Target, actin-depolymerizing factor 7-like from Nicotiana: MAVHDDCKLKFLELKSKRNYRYIIFKIESQQVVVEKLGGTEESYEDFTNSLPADECRYTVFDFDFITTENCQKSKIFFIAWFPDTSKVRMKMVYASSKDRFKRELDVIQVELQATDPSKMSLEIIESRAL

Starting antibody Fv: VH: QVQLQESGPGLVAPSQSLSITCTVSGFSLSDDIVNWVRQPPGKGLEWLGMILEFGGTGYNSALKSRLSISKDNSKSQVFLKMNSLHTDDTARYYCARLEETGFDYWGQGTTLTVSS VL: DIVLTQSPASLSASVGETVTITCRASGNIHLLGAWYQQKQGKSPQLLVYSTSNLADGVPSRFSGSGSGTQYSLKINSLQPEDFGSYYCQHVYLLTITFGGGTKLEIK

Co-folded model of the target and the binder:
């Protein structure tokens, strides 16, 4: 599975400049491409509402939180969106390509796999950040 | 006519390696997914692994450390390799095509005996 | 990984009877179950895919159903050629699992 150069470039912008809240990636024509760039003003709910109900995606989300020592921090989440309603062949393609794609992005701090919105609730994201 | 045919060594000593070839016709390996399944004598079916059209693989987690699946699209061949054989690996080995959620075409299978 | 428990392990029935074989999963199947028939000395043959879809060439006396964690194969009006072993199967991501099998013997 090939990875379009924009995937790494836009991820580095998110990581280094913090100029995107999230990135949604899609596999098209046997290549992972950037589908959507989320603005820093968008909420977690805006992000989850951007996901298709019946298609797979890879995503990264820049999550801001406060530690138990009262320090402002952020963590970059990789969330594999593999909804139960998506086609079997699509889930296989995304599942088999996931580890290679993660290596192309370099630094991922937390990883989740979600089959429905309840598996990536804000409560789950908060608990995994700490 | 979709057809799959397995060929292998028949008899192998313990601790050695297995190599089985699945030759396909009537479809292209660049378009379809092939799986390996084995059946010990008198026992049930055990899935071993799959290879996707673009080359991605999945393996039975209990056997993953000993398995490797590869293919050559131009020769219409899928390869199963298994290391560190034991007598428990004695079985009939099948390749099969995955269609949607089920295996619609199977080879006849080839028997592997692991014995001293 | 999902564990499939298939029941019964063996079954005897007369020609003309109706039988049901059940497969229970340790997690939700999401309607991705399949069923196979295997006669002695032969390769398995697909009967049902996606829980309820009959494969090409399979007689209409076979049917599949189920939801959640359980799915079943029903054979109406058993025929002598239905003797053999039956296996359920599940697909999730890159993993495929078979049930333990059911031997169907015709009286």
């Amino acid at each position: 599975m090939a990875v379009h150069d924009d995937c790494k470039l836009k991820f580095l912008e998110l990581k280094s400049k913090r100029n995107y809240r999230y990135i949604i990636f899609k596999i098209e024509s046997q290549q992972v491409v950037v589908e959507k760039l989320g603005g820093t003003e968008e909420s977690y709910e805006d992000f989850t509402n951007s996901l298709p109900a019946d298609e797979c995606r890879y995503t990264v989300f820049d999550f801001d939180f406060i530690t138990t020592e009262n320090c402002q921090k952020s963590k970059i989440f990789f969330i594999a969106w593999f909804p139960d309603t998506s086609k079997v062949r699509m889930k296989m393609v995304y599942a088999s390509s996931k580890d290679r794609f993660k290596r192309e992005l370099d630094v991922i701090q937390v990883e989740l796999q979600a089959t429905d919105p309840s598996k990536m609730s804000l409560e789950i994201i908060e608990s995994r950040a700490l | 006519q979709v057809q799959l045919q397995e060929s292998g060594p028949g008899l192998v000593a313990p601790s050695q390696s297995l190599s089985i070839t699945c030759t396909v016709s009537g479809f292209s390996l660049s378009d379809d997914i092939v799986n390996w399944v084995r059946q010990p004598p008198g026992k049930g079916l055990e899935w071993l692994g799959m290879i996707l059209e673009f080359g991605g693989t999945g393996y039975n987690s209990a056997l993953k450390s000993r398995l490797s699946i590869s293919k050559d699209n131009s020769k219409s061949q899928v390869f199963l390799k298994m290391n560190s054989l034991h007598t428990d690996d004695t079985a009939r080995y099948y390749c099969a095509r995955l269609e949607e959620t089920g295996f619609d075409y199977w080879g006849q299978g080839t028997t592997l005996t692991v014995s001293s | 990984d999902i564990v499939l428990t298939q029941s019964p392990a063996s079954l005897s029935a007369s020609v003309g009877e109706t039988v049901t074989i059940t497969c229970r999963a340790s997690g939700n199947i999401h309607l991705l179950g399949a069923w196979y028939q295997q006669k002695q000395g032969k390769s398995p043959q697909l009967l049902v895919y996606s829980t309820s879809n009959l494969a090409d060439g399979v007689p209409s006396r076979f049917s599949g159903s189920g939801s959640g964690t359980q799915y079943s194969l029903k054979i109406n009006s058993l025929q002598p050629e239905d003797f053999g072993s039956y296996y359920c199967q599940h697909v999730y991501l890159l993993t495929i699992t078979f049930g333990g099998g059911t031997k169907l013997e015709i009286k």

The site centers on a target helix spanning Val88 to Ser96, flanked by loops. At the start, heavy Met50, Leu52 and Leu98 and light Leu94 surround target Met92, while heavy Glu53 forms a salt bridge with target Arg89. Numbering is sequential along each chain, and residues not marked heavy or light are the target's. All structures and shifts in binding here are computed, and none has been checked by experiment.

## Candidate 1

Heavy Asp31Ile and Glu53Val are expected to hurt binding. Heavy Ile31 keeps the backbone hydrogen bond to Arg89, but valine cannot form the salt bridge. Removing negative charge beside this arginine may be the cost.

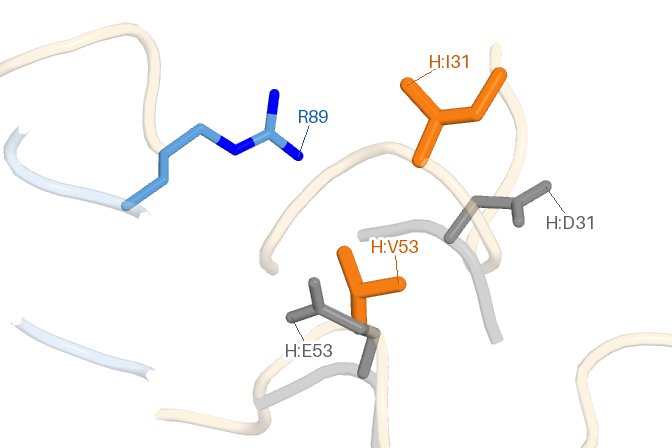
Heavy Asp31Ile and Glu53Val near Arg89, with old side chains gray, new ones orange and target residues blue. In every panel, a dashed line is a polar contact in that particular model; a bond that most other predictions lack is treated as absent in the text.

## Candidate 2

With heavy Gly56Phe and Thr101Ser and light His30Lys and Leu93Phe, predicted binding is stronger. Heavy Phe56 rests against Ser96, which glycine only grazed. Light Phe93 keeps the leucine's contacts with Lys91 and Ala95 and also reaches Phe82. The other positions keep their contacts, so the rings plausibly supply the gain, though neither is tested alone. This becomes the parent sequence, the basis for further changes and comparison.

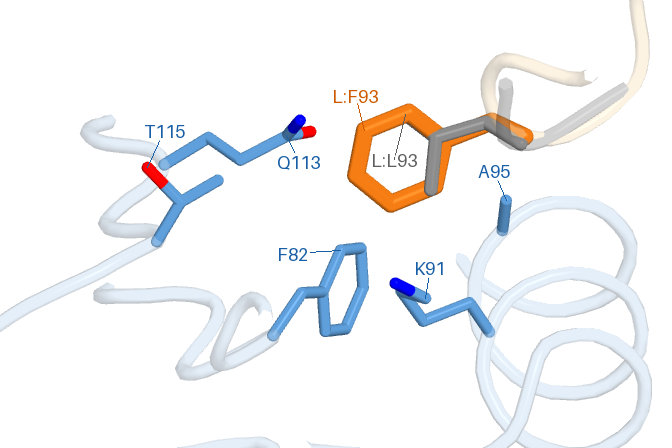
Light Leu93Phe with Phe82, Lys91, Ala95, Gln113 and Thr115.

## Candidate 3

Heavy Ser30Thr and Phe56Ile with light Ile29Val and Leu31Lys weaken predicted binding. Only heavy position 56 steadily touches the target, and isoleucine still meets Ser96. The contacts leave the loss unexplained.

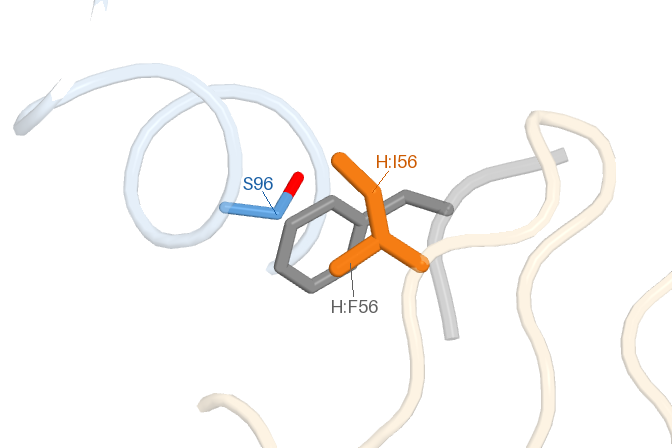
Heavy Phe56Ile beside Ser96.

## Candidate 4

Combining heavy Asp32Asn, Phe54Leu and Ser101Asn with light Leu94Arg makes predicted binding much weaker. No reliable complex emerges. In the parent sequence, heavy Asp32 pairs with Arg89, heavy Phe54 covers Val93, and light Leu94 lies against Met92, Ala95 and Ser96. Arginine seems poorly suited to that largely nonpolar patch, but any of the changes could contribute.

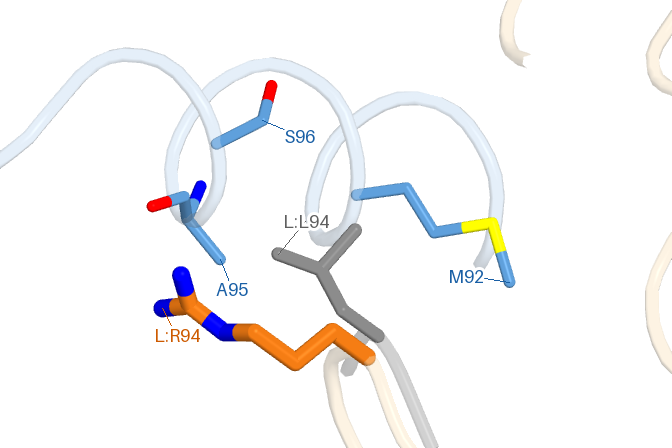
Light Leu94Arg, overlaid on the parent's pose, with Met92, Ala95 and Ser96.

## Candidate 5

Heavy Ile33Ala, Glu53Leu and Phe54Leu plus light Tyr92Ile are expected to hurt greatly. The model again finds no dependable placement. Of these residues, only heavy Phe54 makes firm contact in the parent sequence, so losing its ring over Val93 is a possible cause.

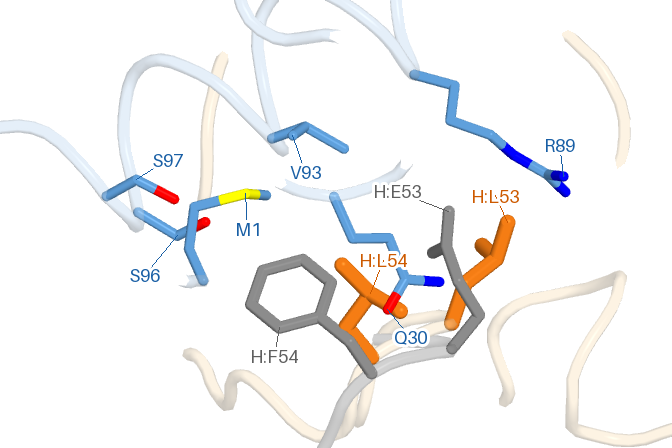
Heavy Phe54Leu and Glu53Leu, overlaid on the parent's pose, with Met1, Gln30, Arg89, Val93, Ser96 and Ser97.

## Candidate 6

After heavy Glu100Leu and light Leu94Met, predicted binding is sharply reduced. Heavy position 100 loosens its hold on Val88, and light Met94 keeps Met92 and Ser96 but loses Ala95. New contacts elsewhere, including heavy Phe54 with Gln30, apparently do not compensate.

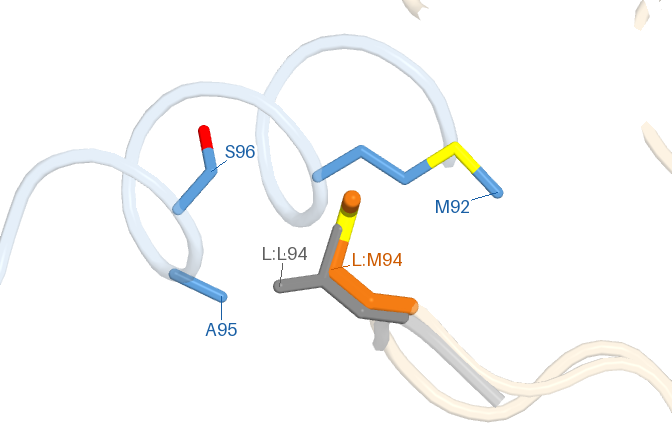
Light Leu94Met with Met92, Ala95 and Ser96.

## Candidate 7

Pairing heavy Leu98Val with light Leu94Met gives far weaker predicted binding. The shorter valine no longer reaches Met92, and light Met94 again misses Ala95. Branched leucine may fit this helix face better than flexible methionine, although that change is never isolated.

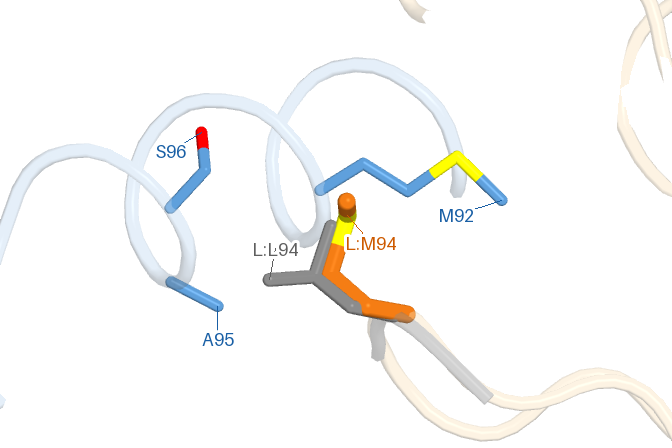
Light Leu94Met beside Met92, Ala95 and Ser96.

## Candidate 8

Heavy Phe56Ile and light Gly33Ser reduce predicted binding. Isoleucine still touches Ser96 and the new serine makes no lasting contact, but light Leu94 slips off Ala95, suggesting an indirect effect on the fit.

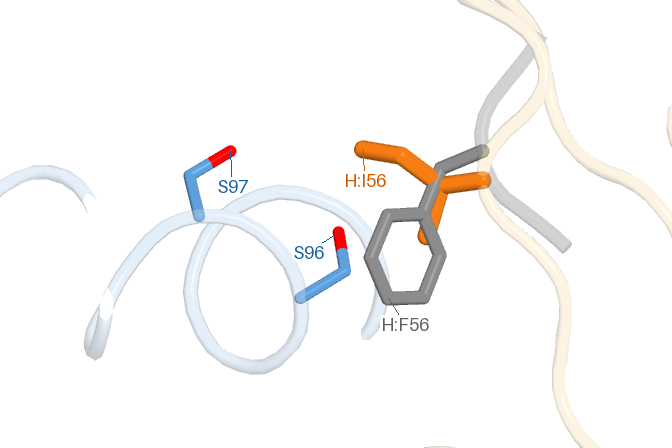
Heavy Phe56Ile with Ser96 and Ser97.

## Candidate 9

With heavy Asp32Asn and Ile33Leu, predicted binding is weaker. Neutral asparagine gives up the salt bridge to Arg89, the likeliest cause. Heavy position 33 only brushes the target either way.

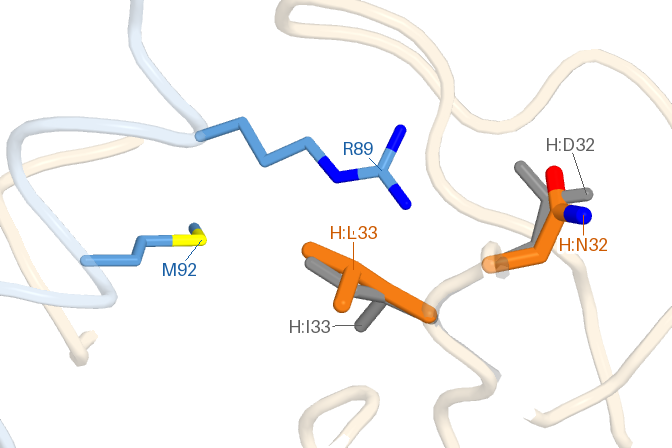
Heavy Ile33Leu and Asp32Asn with Arg89 and Met92.

## Candidate 10

Heavy Glu53Met and light Leu31Arg are expected to help. Heavy Glu53 only skims Arg89 in the parent sequence, whereas methionine lies against it. Light Leu31 has no stable contact, but arginine hydrogen-bonds to the backbone of Asp84 and Ser86. Its long side chain and multiple donors suit exposed loop carbonyls, and the gains apparently outweigh the like charge of nearby Lys91. Both changes join the parent sequence.

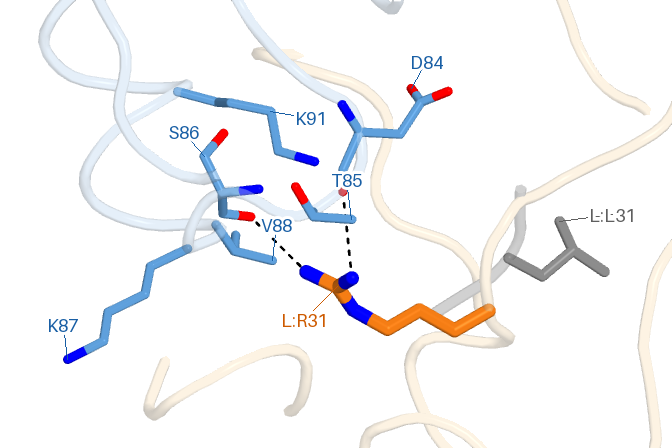
Light Leu31Arg, with the earlier binder overlaid on the new pose, beside Asp84, Thr85, Ser86, Lys87, Val88 and Lys91.

## Candidate 11

Heavy Leu52Ile, Phe56Leu and Glu99Asp with light Arg31Lys leave predicted binding weaker. Heavy positions 52 and 56 keep their partners, and heavy Glu100 gains a hydrogen bond to Val88. Lysine, however, loses the bonds to Asp84 and Ser86, suggesting that positive charge alone cannot replace arginine's geometry.

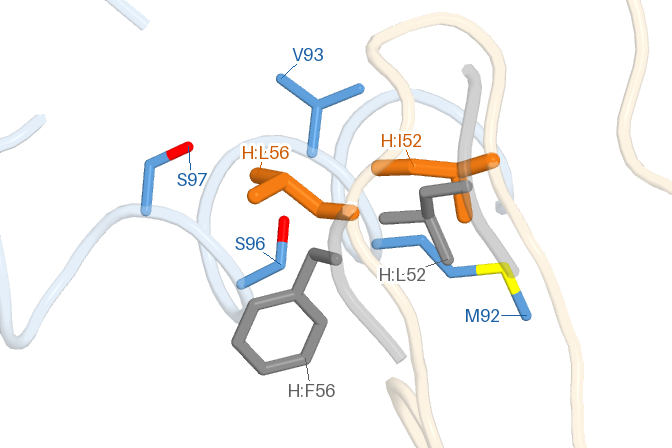
Heavy Leu52Ile and Phe56Leu with Met92, Val93, Ser96 and Ser97.

## Candidate 12

With heavy Gly55Asp and Phe56Ile, predicted binding is greatly reduced. Aspartate finds no partner and isoleucine stays on Ser96, but contacts shift elsewhere: heavy Met53 leaves Arg89, light Arg31 releases Ser86, and light Val91 leaves Val88. Replacing a flexible glycine may reshape the loop and disturb the wider fit.

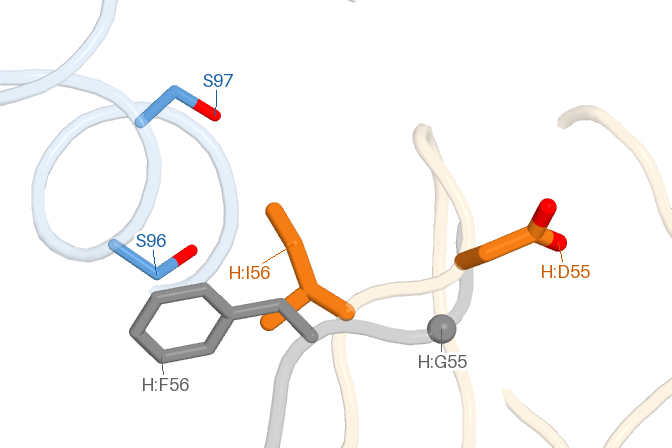
Heavy Phe56Ile and Gly55Asp with Ser96 and Ser97.

## Candidate 13

Light Val91Asn and Phe93Ile are expected to hurt badly. Polar asparagine only grazes Val88, where valine sat snugly. Isoleucine loses the ring's close packing with Phe82, Lys91, Ala95 and Thr115. Both changes probably sacrifice nonpolar contact.

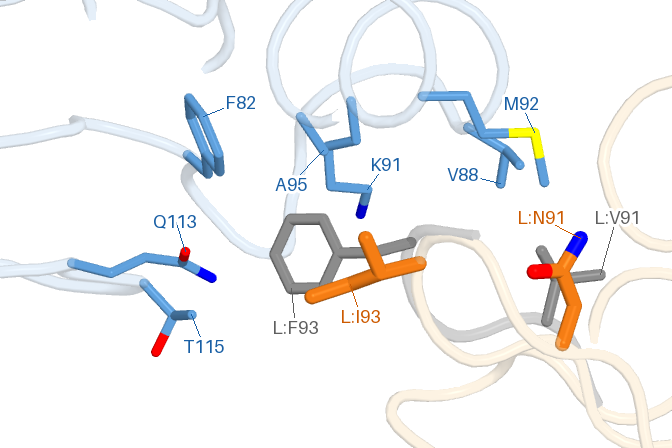
Light Phe93Ile and Val91Asn with Phe82, Val88, Lys91, Met92, Ala95, Gln113 and Thr115.

## Candidate 14

Heavy Met53Glu, Phe54Lys and Phe56Gly with light Phe93Leu make predicted binding far weaker. The salt bridge to Arg89 returns, but heavy Lys54 loses Met1 and Val93, heavy Gly56 loses Ser96, and light Leu93 loses Phe82 and Thr115. The restored charge pair seems a poor trade for the aromatic rings.

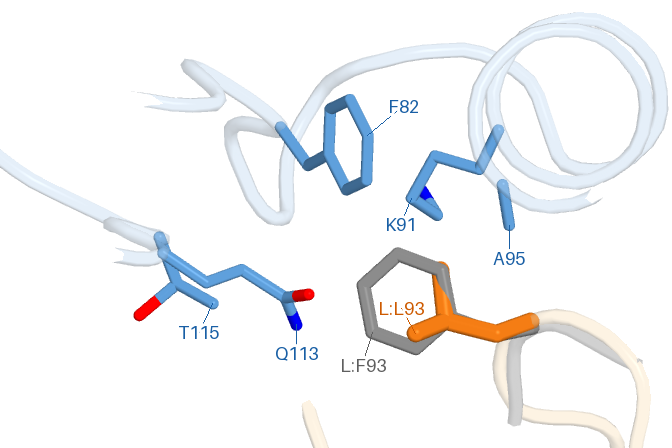
Light Phe93Leu with Phe82, Lys91, Ala95, Gln113 and Thr115.

## Candidate 15

For heavy Leu52Ile, Leu98Ser and Glu100Thr with light Leu94Phe, predicted binding is much weaker. The placement is too uncertain to read contacts. All the replaced leucines touch Met92 in the parent sequence, so their nonpolar enclosure of it may be disrupted.

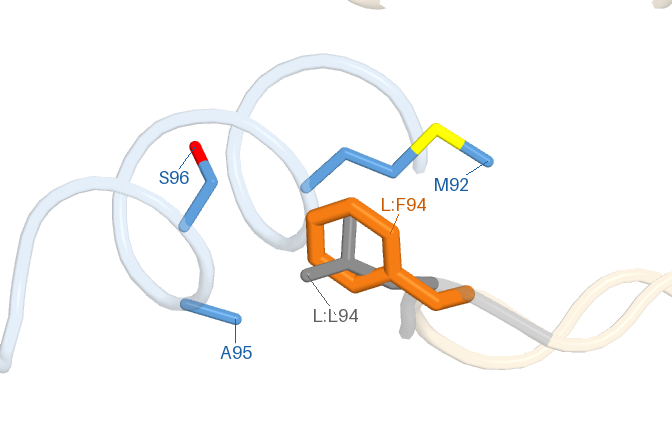
Light Leu94Phe with Met92, Ala95 and Ser96.

## Candidate 16

With heavy Glu99Gly and Gly102Ala, predicted binding is improved. The new glycine only skims Arg89 and the alanine makes no steady contact, so the benefit looks indirect, perhaps through loop shape. Heavy Leu98 gains Val88, heavy Ile33 settles on Met92, and heavy Ser30 forms a backbone hydrogen bond to Gln30, although heavy Met53 leaves Arg89. Both changes carry into the parent sequence.

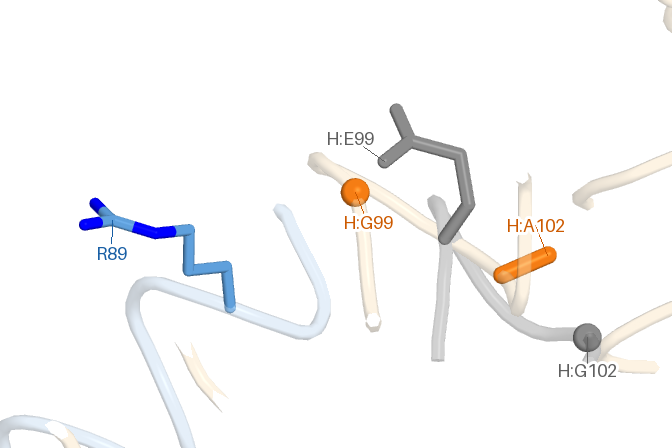
Heavy Glu99Gly and Gly102Ala with Arg89.

## Candidate 17

Heavy Phe56Glu and light Leu94Trp are expected to hurt considerably. Glutamate loses Ser96, while tryptophan keeps Ser96 but gives up Met92 and Ala95. Its large ring may not fit where leucine does.

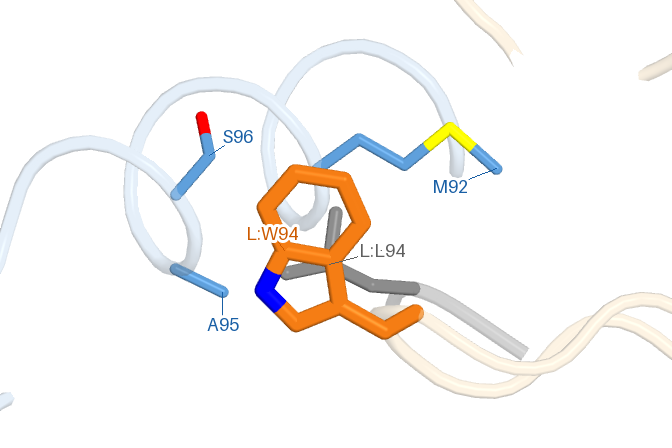
Light Leu94Trp with Met92, Ala95 and Ser96.

## What the predictions favor

Candidate 16 is the best design overall, with a confidently modelled interface and much stronger predicted binding than the start. It carries heavy Glu53Met, Gly56Phe, Glu99Gly, Thr101Ser and Gly102Ala, and light His30Lys, Leu31Arg and Leu93Phe.

Final sequence: VH: QVQLQESGPGLVAPSQSLSITCTVSGFSLSDDIVNWVRQPPGKGLEWLGMILMFGFTGYNSALKSRLSISKDNSKSQVFLKMNSLHTDDTARYYCARLGESAFDYWGQGTTLTVSS VL: DIVLTQSPASLSASVGETVTITCRASGNIKRLGAWYQQKQGKSPQLLVYSTSNLADGVPSRFSGSGSGTQYSLKINSLQPEDFGSYYCQHVYFLTITFGGGTKLEIK

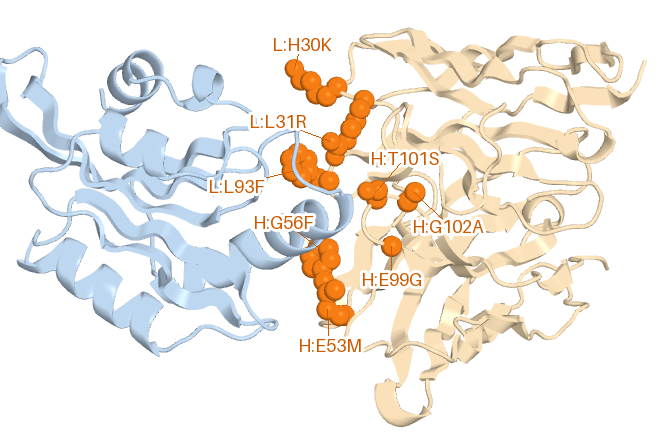
The final complex, with the target pale blue, the binder pale orange and side chains that differ from the start as orange spheres.

The predictions favor an aliphatic enclosure for Met92, built from heavy Ile33, Met50, Leu52 and Leu98 and light Leu94 and Ile96, with light Val91 against Val88. Around it they favor aromatic rings: heavy Phe54 by Met1 and Gln30, heavy Phe56 on Ser96, and light Phe93 across Phe82, Lys91 and Ala95.

At the polar edge, they favor light Arg31 for the backbone of Asp84 and Ser86, and acidic residues at heavy positions 31 and 32 near Arg89. Heavy Glu100 contributes backbone hydrogen bonds to Val88 and Arg89, with small residues nearby at heavy positions 99 and 102.

Since changes come in groups, individual preferences remain inferences. The pattern argues against replacing light Leu94, shortening heavy Leu98, putting polar side chains into the nonpolar core, or trading the interface phenylalanines for smaller or charged residues.